# Side-chain replacements in a minibinder against NrdH-redoxin

The target was an archaeal NrdH-redoxin.

Target sequence: MTRVVVYTAPNSEWCEKVKQFLKENDIRFDEVDLSKEPERIRELEQKSGQRGVPVIDVDGVIVVGFDEEKLIKALHL

Starting binder sequence: PSNIILNPEEKELAEEIADNFYQLAYILGGEIPGAAEEVKEIAEKVKESEGDEELKKEALEILKKKYPNNKEAQRVYREIERKLKRFKRLLKQQ

The predicted pose of the binder on its target:
């Protein structure tokens, strides 16, 4: 019961790479598109200390950017 | 700098306006190289401006002039305009 949230923006190659990686590994995730949900930018900053995307929250473990090694570890892949 | 203390409603509206400027950074980041950083810097100034309604309005006009043709940004510009009118009304009631 791993909860995964991905914070994204449009026109980001790295956001698309993260989503593709999660889909290829059969990881369900919720996507938060910050261009559409600006009220959640404060949530991103609180969790990650910055406003850049992508950011992945794996059950409270925050991965900033497409860090494949950290994602593999956090997701137990 | 603002010389008034914002009440909770004004504070929340100021934060919503700042969030809309950050939203514009995400939307406009694909327009030209460096657009995301430029708009983010403007958004940071708006966030720091707290009760300075005129600074927020000037920031909006800069972006509208520089990026007039992005349809998604146009919707956000109008949203900011509505919030700025409300913000001005709240400040007058104080």
């Amino acid at each position: 019961m791993t909860r995964v949230v991905v914070y994204t923006a449009p026109n980001s190659e790295w956001c698309e790479k993260v989503k593709q990686f999660l889909k290829e590994n059969d990881i369900r995730f919720d996507e938060v598109d910050l261009s559409k949900e600006p009220e959640r930018i404060r949530e991103l900053e609180q969790k990650s200390g910055q406003r850049g995307v992508p950011v992945i929250d794996v059950d409270g473990v925050i991965v900033v950017g497409f860090d494949e090694e950290k994602l593999i570890k956090a997701l137990h892949l | 700098p603002s010389n008034i203390i914002l009440n909770p409603e004004e504070k929340e509206l100021a934060e919503e306006i700042a969030d809309n400027f950050y939203q514009l950074a995400y939307i406009l980041g694909g327009e030209i190289p460096g657009a995301a950083e430029e708009v983010k810097e403007i958004a940071e100034k708006v966030k720091e401006s707290e009760g300075d309604e005129e600074l927020k309005k000037e920031a909006l006009e800069i972006l509208k002039k520089k990026y007039p043709n992005n349809k998604e940004a146009q919707r956000v510009y109008r949203e900011i305009e509505r919030k700025l009118k409300r913000f001005k009304r709240l400040l007058k009631q104080q």

All structures were computer models, and the effects on binding were predicted from them rather than measured.

Trial 1. The replacement Glu31→Gln was made in helix 1 of the binder, where the glutamate had no steady contact with the target. Engagement was predicted to be about the same. Gln31 only grazed target Asn11, so the charge at this peripheral position probably mattered little. The starting design remained the reference, the best design so far.

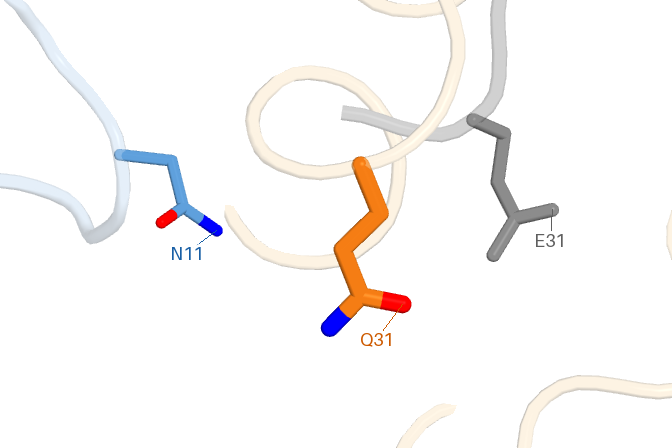
Glu31→Gln near target Asn11, with the old binder laid onto the new pose, the old side chain gray, the new one orange and target residues blue. The close-ups each come from a single predicted structure, whose polar contacts are dashed; some don't hold up in repeat predictions, and the text doesn't count them.

Trial 2. Tyr22→Leu and Ile27→Leu were made together in helix 1. Tyr22 had packed against target Arg51 and hydrogen-bonded to it, while Ile27 had lightly touched target Asn11 and Ser35. Predicted binding went down, and the pair was dropped. The binder could not be placed reliably on the target. Loss of the aromatic ring was a plausible cause, but the two effects could not be separated.

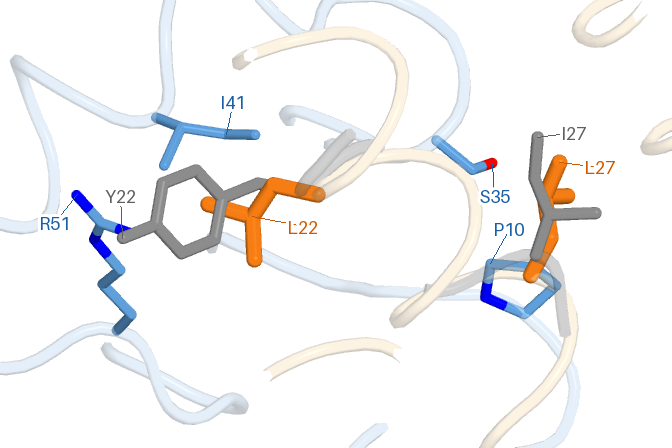
Tyr22→Leu and Ile27→Leu, with target Pro10, Ser35, Ile41 and Arg51.

Trial 3. Glu15→Arg reversed the charge of a helix 1 residue that had brushed target Arg42. The modelled complex appeared less stable than the reference, which was retained. No dependable binding geometry emerged. A long, positive side chain may have repelled Arg42 or disturbed its salt bridges with binder Glu12 and Asp19.

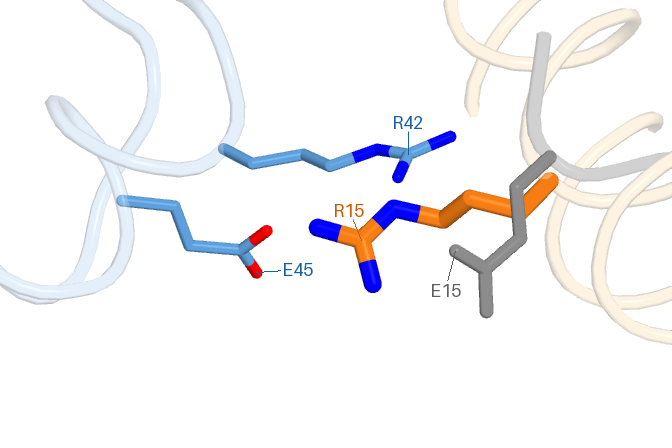
Glu15→Arg, with target Arg42 and Glu45.

Trial 4. Tyr22→Glu put an acid in place of the ring that had packed on and hydrogen-bonded to target Arg51. In the model, this left the binder worse at binding, and it was not kept. The binder's placement became uncertain. Although glutamate can pair with arginine, its charge apparently could not substitute for a broad packing surface here.

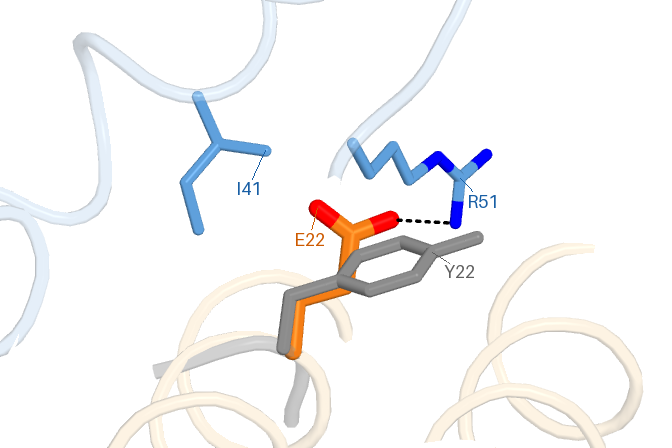
Tyr22→Glu, with target Ile41 and Arg51.

Trial 5. Tyr22→Phe removed only the hydroxyl from the same residue, which had met target Arg51 through both packing and a hydrogen bond. The variant ranked above the reference in predicted binding and succeeded it. Phe22 lacked the hydrogen bond but packed on target Ile41 as well as Arg51. The ring thus seemed to be the useful part, suited to both a hydrophobic isoleucine and the flat face of an arginine.

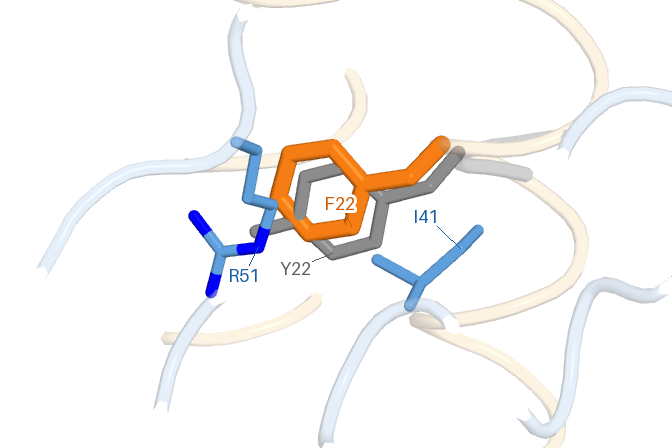
Tyr22→Phe, with target Ile41 and Arg51.

Trial 6. Glu15→Ala shortened and neutralized the binder side chain at the edge of target Arg42. With it in place, the binder was predicted to underperform the reference, so Glu15 stayed. Ala15 packed on Arg42, and Lys47 in binder helix 2 gained a salt bridge with target Glu45. These gains did not explain the decline, although weaker electrostatic attraction to Arg42 may have contributed.

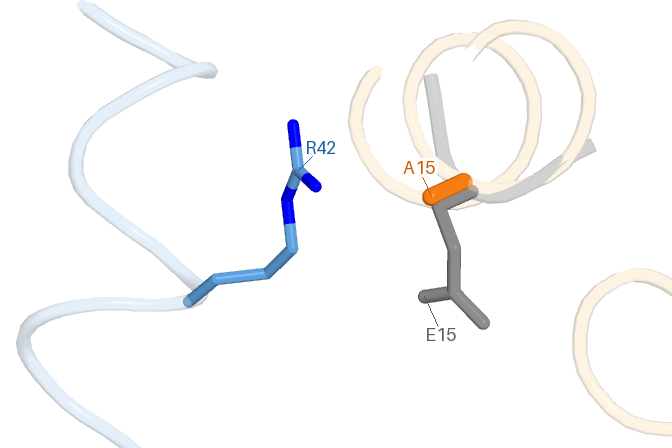
Glu15→Ala, with target Arg42.

Trial 7. Asp19→Asn exchanged an acid for an amide of similar size in helix 1. Asp19 had packed against target Arg42 and formed a salt bridge with it. Engagement was predicted to be severely impaired, and the replacement was discarded. The model no longer gave a trustworthy arrangement of the two proteins. Because the shape had hardly changed, the loss pointed to a need for negative charge at this position.

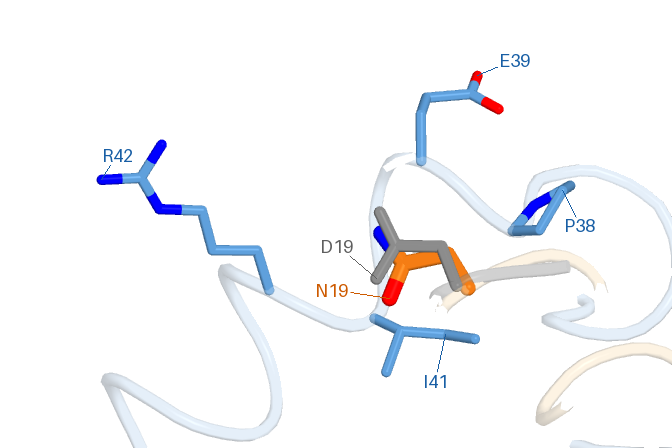
Asp19→Asn, with target Pro38, Glu39, Ile41 and Arg42.

Trial 8. Ala25→Met lengthened a helix 1 residue that had made no consistent contact with the target. Predicted binding went up, and the variant, now carrying Phe22 and Met25, became the reference. Met25 just reached target Arg51, while a salt bridge between binder Glu44 and Arg51 disappeared. Methionine may have added nonpolar cover beside the arginine, but so faint a contact did not clearly account for the gain.

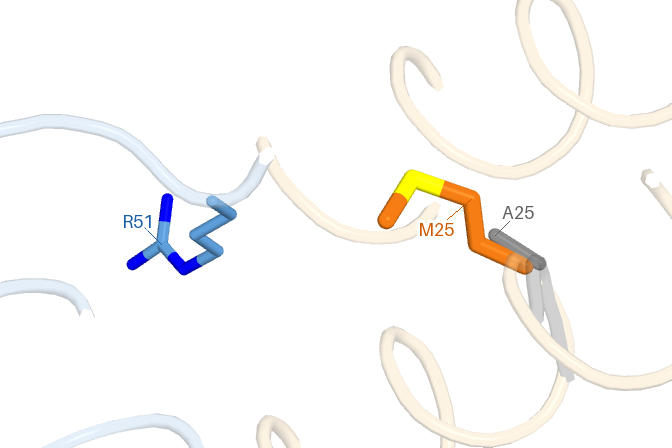
Ala25→Met, with target Arg51.

Trial 9. Glu31→Pro was introduced where, in the current reference, the binder's glutamate grazed target Asn11. The complex appeared less stable in the prediction, and the reference stood. Pro31 grazed Asn11 too, so the contacts offered no explanation. Since glutamine had been tolerated, the cost may have come from proline's restricted backbone and missing amide hydrogen at the end of helix 1.

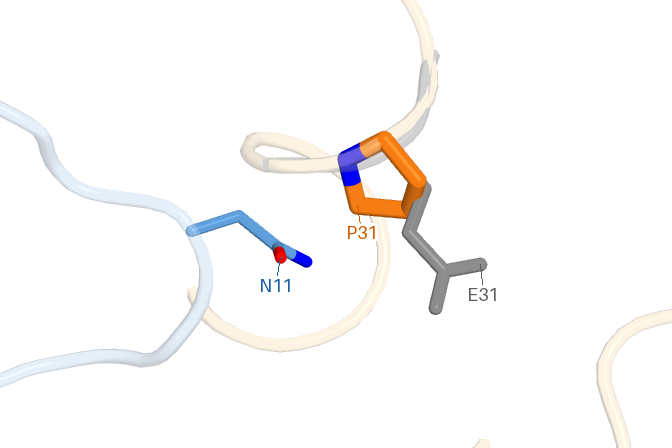
Glu31→Pro, with target Asn11.

Trial 10. Glu15→Ala was combined with Lys47→Glu in binder helix 2. Glu15 had lightly touched target Arg42, and Lys47 had held its positive charge close to target Arg51. The pair appeared to make the modelled binder better at binding, and both replacements entered the reference. Ala15 packed on Arg42, and Glu47 formed a salt bridge with Arg51. Turning repulsion into attraction was the likelier source of the gain, since Ala15 alone had been unfavorable in trial 6, but Glu47 was not tested alone.

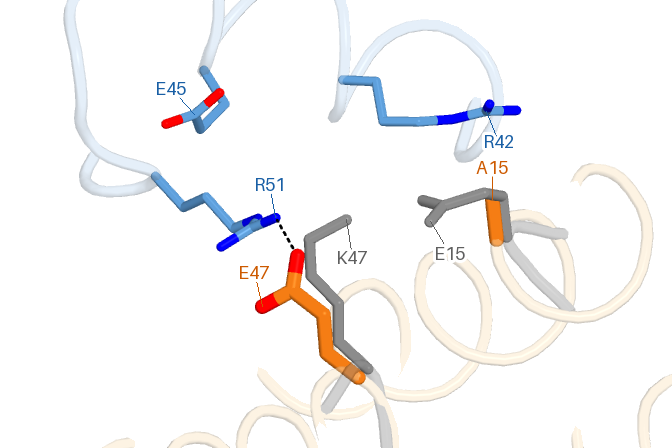
Lys47→Glu and Glu15→Ala, with target Arg42, Glu45 and Arg51.

Trial 11. Phe22→Leu substituted a branched aliphatic side chain for the binder ring that packed on target Ile41 and Arg51. The variant's predicted standing was below the reference, and Phe22 was kept. Leu22 packed on the same residues, and binder Glu31 gained a hydrogen bond to target Asn11. However, target Arg42 lost its salt bridge with binder Glu12 and its packing with binder Asp19. The smaller side chain may have let the helix settle differently, suggesting that hydrophobicity alone was insufficient.

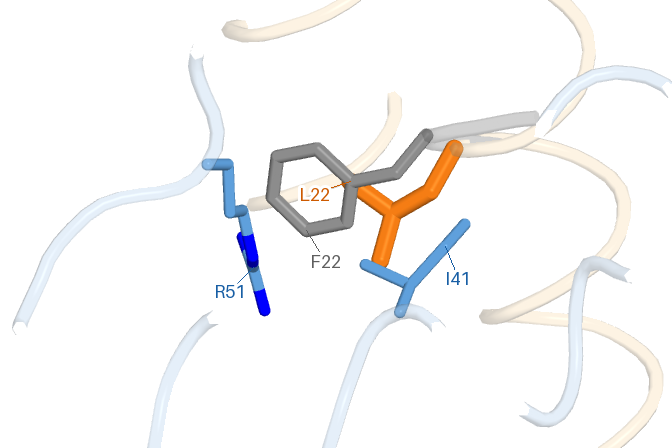
Phe22→Leu, with target Ile41 and Arg51.

Trial 12. Asp19→Glu added a methylene group to the binder acid that packed on and salt-bridged to target Arg42. With this replacement, the binder was predicted to fall far short of the reference, and Asp19 was retained. Glu19 made both kinds of contact, so the contacts alone did not explain the loss. Read with trial 7, the result suggested that the site needed aspartate's short reach as well as its charge.

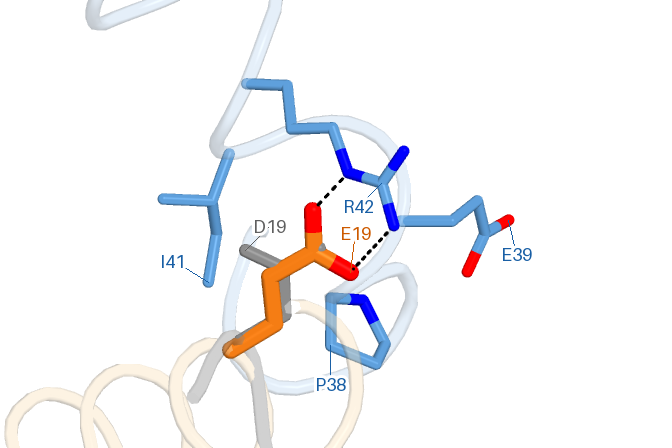
Asp19→Glu, with target Pro38, Glu39, Ile41 and Arg42.

Trial 13. Tyr26→Leu in helix 1 was paired with Glu47→His in helix 2. Tyr26 had packed on target Ala9, Leu34, Ser35, Ile41 and Val53 and hydrogen-bonded to the backbone of target Arg51, while Glu47 had salt-bridged to that arginine. Engagement was expected to be greatly weakened, and neither replacement was kept. No credible bound arrangement was found. Leucine could not match tyrosine's reach or hydrogen bond, and histidine lacked the negative charge, so either or both could have been responsible.

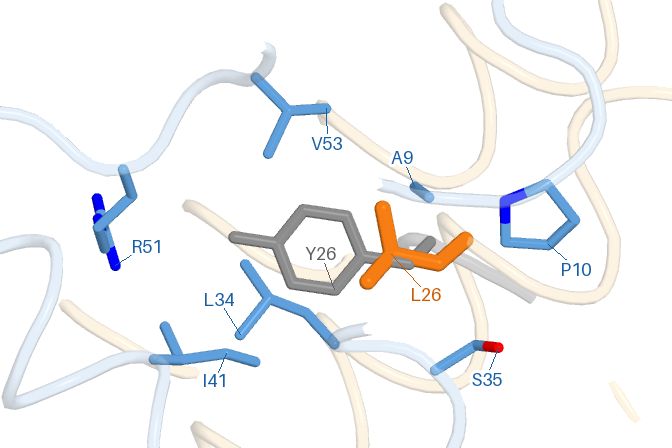
Tyr26→Leu, with target Ala9, Pro10, Leu34, Ser35, Ile41, Arg51 and Val53.

Trial 14. Phe22→Tyr and Met25→Glu were made together in the binder. Phe22 had packed on target Ile41 and Arg51, and Met25 had skimmed Arg51. Computed binding decreased, leaving the reference unchanged. Tyr22 kept the packing and regained the hydrogen bond to Arg51, Glu25 made no steady contact, and binder Glu47 came near the like-charged target Glu45. The result agreed with the earlier preferences for Phe22 and Met25, without showing which mattered more.

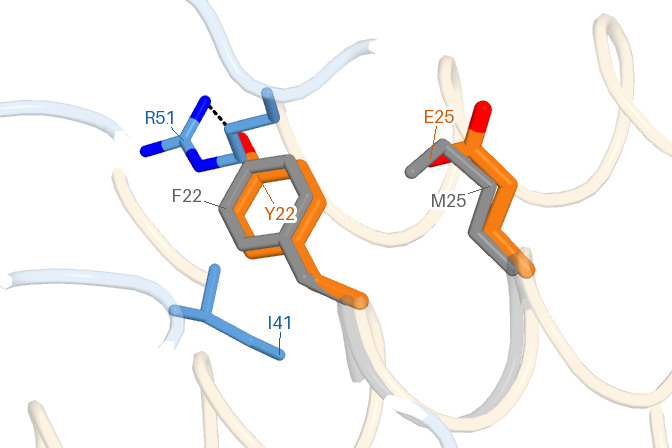
Phe22→Tyr and Met25→Glu, with target Ile41 and Arg51.

Trial 15. Gln23→Trp placed a bulky ring in helix 1, where the glutamine had hydrogen-bonded to the backbone of target Ser35 and packed on Ser35 and Pro38. The predicted complex appeared much less stable than the reference, and the variant was set aside. Trp23 packed on target Pro38 and Glu39 without the hydrogen bond, and binder Ile27 gained packing on Pro38. Packing was lost between binder Asp19 and target Arg42, binder Phe22 and target Ile41, and binder Tyr26 and target Ser35, while binder Glu47 approached target Glu45. The ring probably displaced the helix in addition to removing a polar anchor.

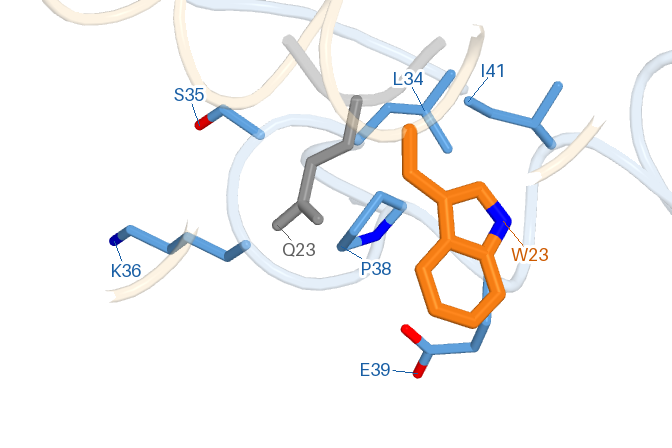
Gln23→Trp, with target Leu34, Ser35, Lys36, Pro38, Glu39 and Ile41.

Trial 16. Gln23→Leu put a nonpolar side chain of similar size in place of the binder amide that had bonded to the backbone of target Ser35 and packed on Pro38. In the model, this left the binder far worse at binding, and it was not adopted. The binder's position could not be established. With excess bulk an unlikely cause, the missing hydrogen bond became the more probable explanation.

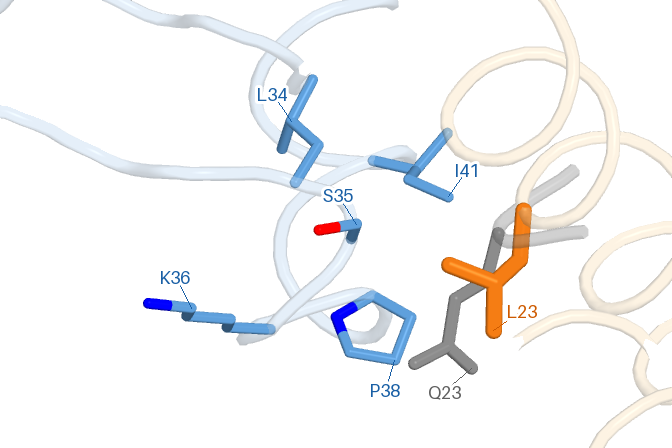
Gln23→Leu, with target Leu34, Ser35, Lys36, Pro38 and Ile41.

Trial 17. Glu16→His altered a helix 1 residue that had made only marginal contact with target Arg42. The variant ranked below the reference in predicted binding, so Glu16 remained. His16 touched Arg42 just as lightly, leaving the decline unexplained by contacts. The glutamate may have attracted the arginine at a distance without forming a salt bridge.

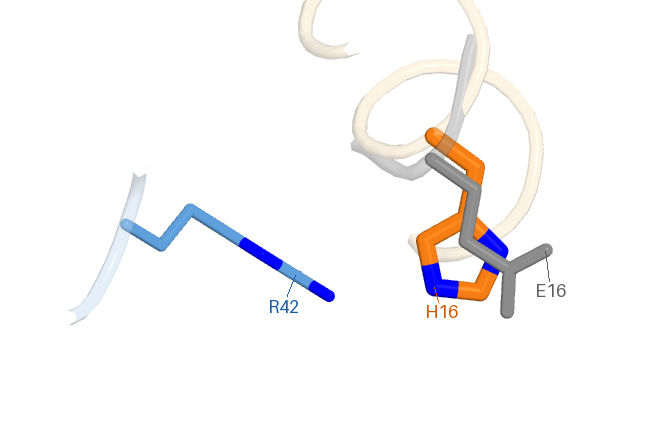
Glu16→His, with target Arg42.

Trial 18. Glu47→Gln neutralized the helix 2 residue that had formed a salt bridge with target Arg51. With it in place, the binder was predicted to underperform the reference by a wide margin, and Glu47 was kept. Gln47 still hydrogen-bonded to Arg51. A neutral partner of nearly the same shape was apparently not enough, which supported a role for this charge in trials 10 and 13.

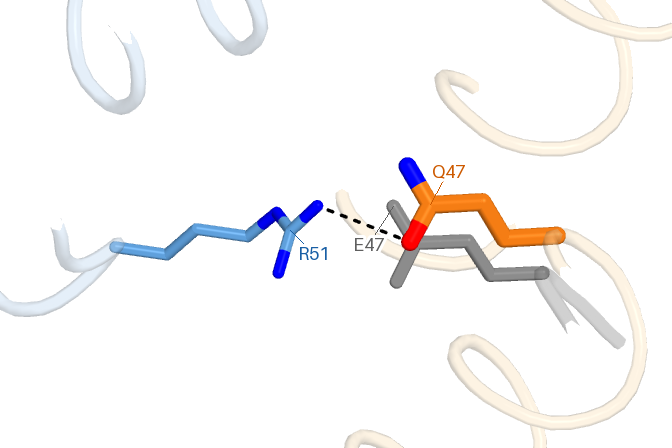
Glu47→Gln, with target Arg51.

Trial 19. Gln23→Val introduced a short, branched side chain where the binder's glutamine had packed on target Ser35 and Pro38 and hydrogen-bonded to the Ser35 backbone. Engagement was predicted to be strongly impaired, and the reference was retained. The model gave no reliable placement. Large, medium and small hydrophobic residues had all fared poorly here, consistent with a need for glutamine's backbone hydrogen bond.

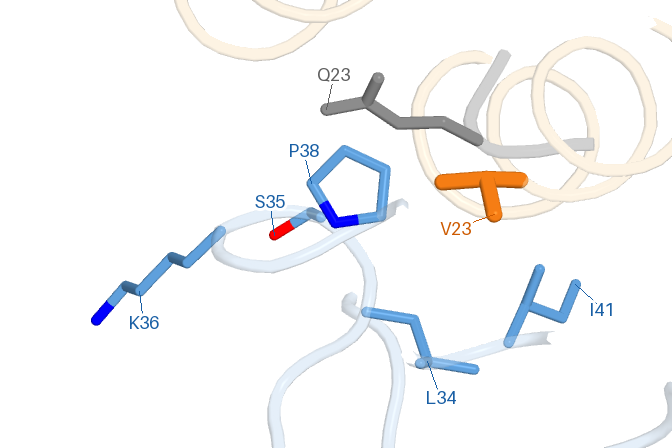
Gln23→Val, with target Leu34, Ser35, Lys36, Pro38 and Ile41.

The best design overall was the reference established in trial 10, carrying Glu15→Ala, Tyr22→Phe, Ala25→Met and Lys47→Glu. Its interface was modelled with confidence, and its predicted binding was far better than that of the starting design.

Final binder sequence: PSNIILNPEEKELAAEIADNFFQLMYILGGEIPGAAEEVKEIAEKVEESEGDEELKKEALEILKKKYPNNKEAQRVYREIERKLKRFKRLLKQQ

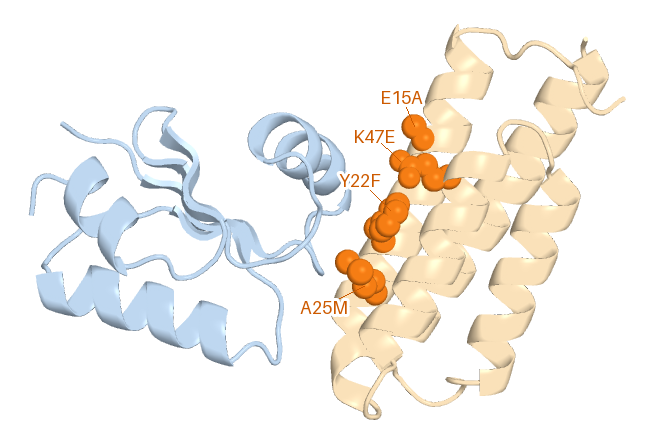
The whole final complex, with the target pale blue, the binder pale orange and the side chains that differ from the start as orange spheres.

The predictions favored a binder that met the target's Arg42 and Arg51 with acids and covered the surface between them with aromatic rings. Target Arg42 was held by salt bridges from binder Glu12 and Asp19, with aspartate strongly preferred at 19 over both asparagine and glutamate. Glutamate was also preferred to histidine at nearby position 16, whereas Ala15 was favorable only in combination with Glu47. Target Arg51 was best served by Glu47, with Phe22 packing against it and target Ile41, and Met25 at the margin. Binder Tyr26 made the broadest contact, spanning target Ala9, Leu34, Ser35, Ile41 and Val53 and bonding to the Arg51 backbone, although it was never replaced alone. Binder Gln23 supplied the hydrogen bond to the backbone of target Ser35, on which binder Ile27 also packed.

The predictions argued against positive charge beside either arginine, neutral amides in place of the acids at binder positions 19 and 47, leucine or glutamate at 22, hydrophobic residues at 23 and proline at 31.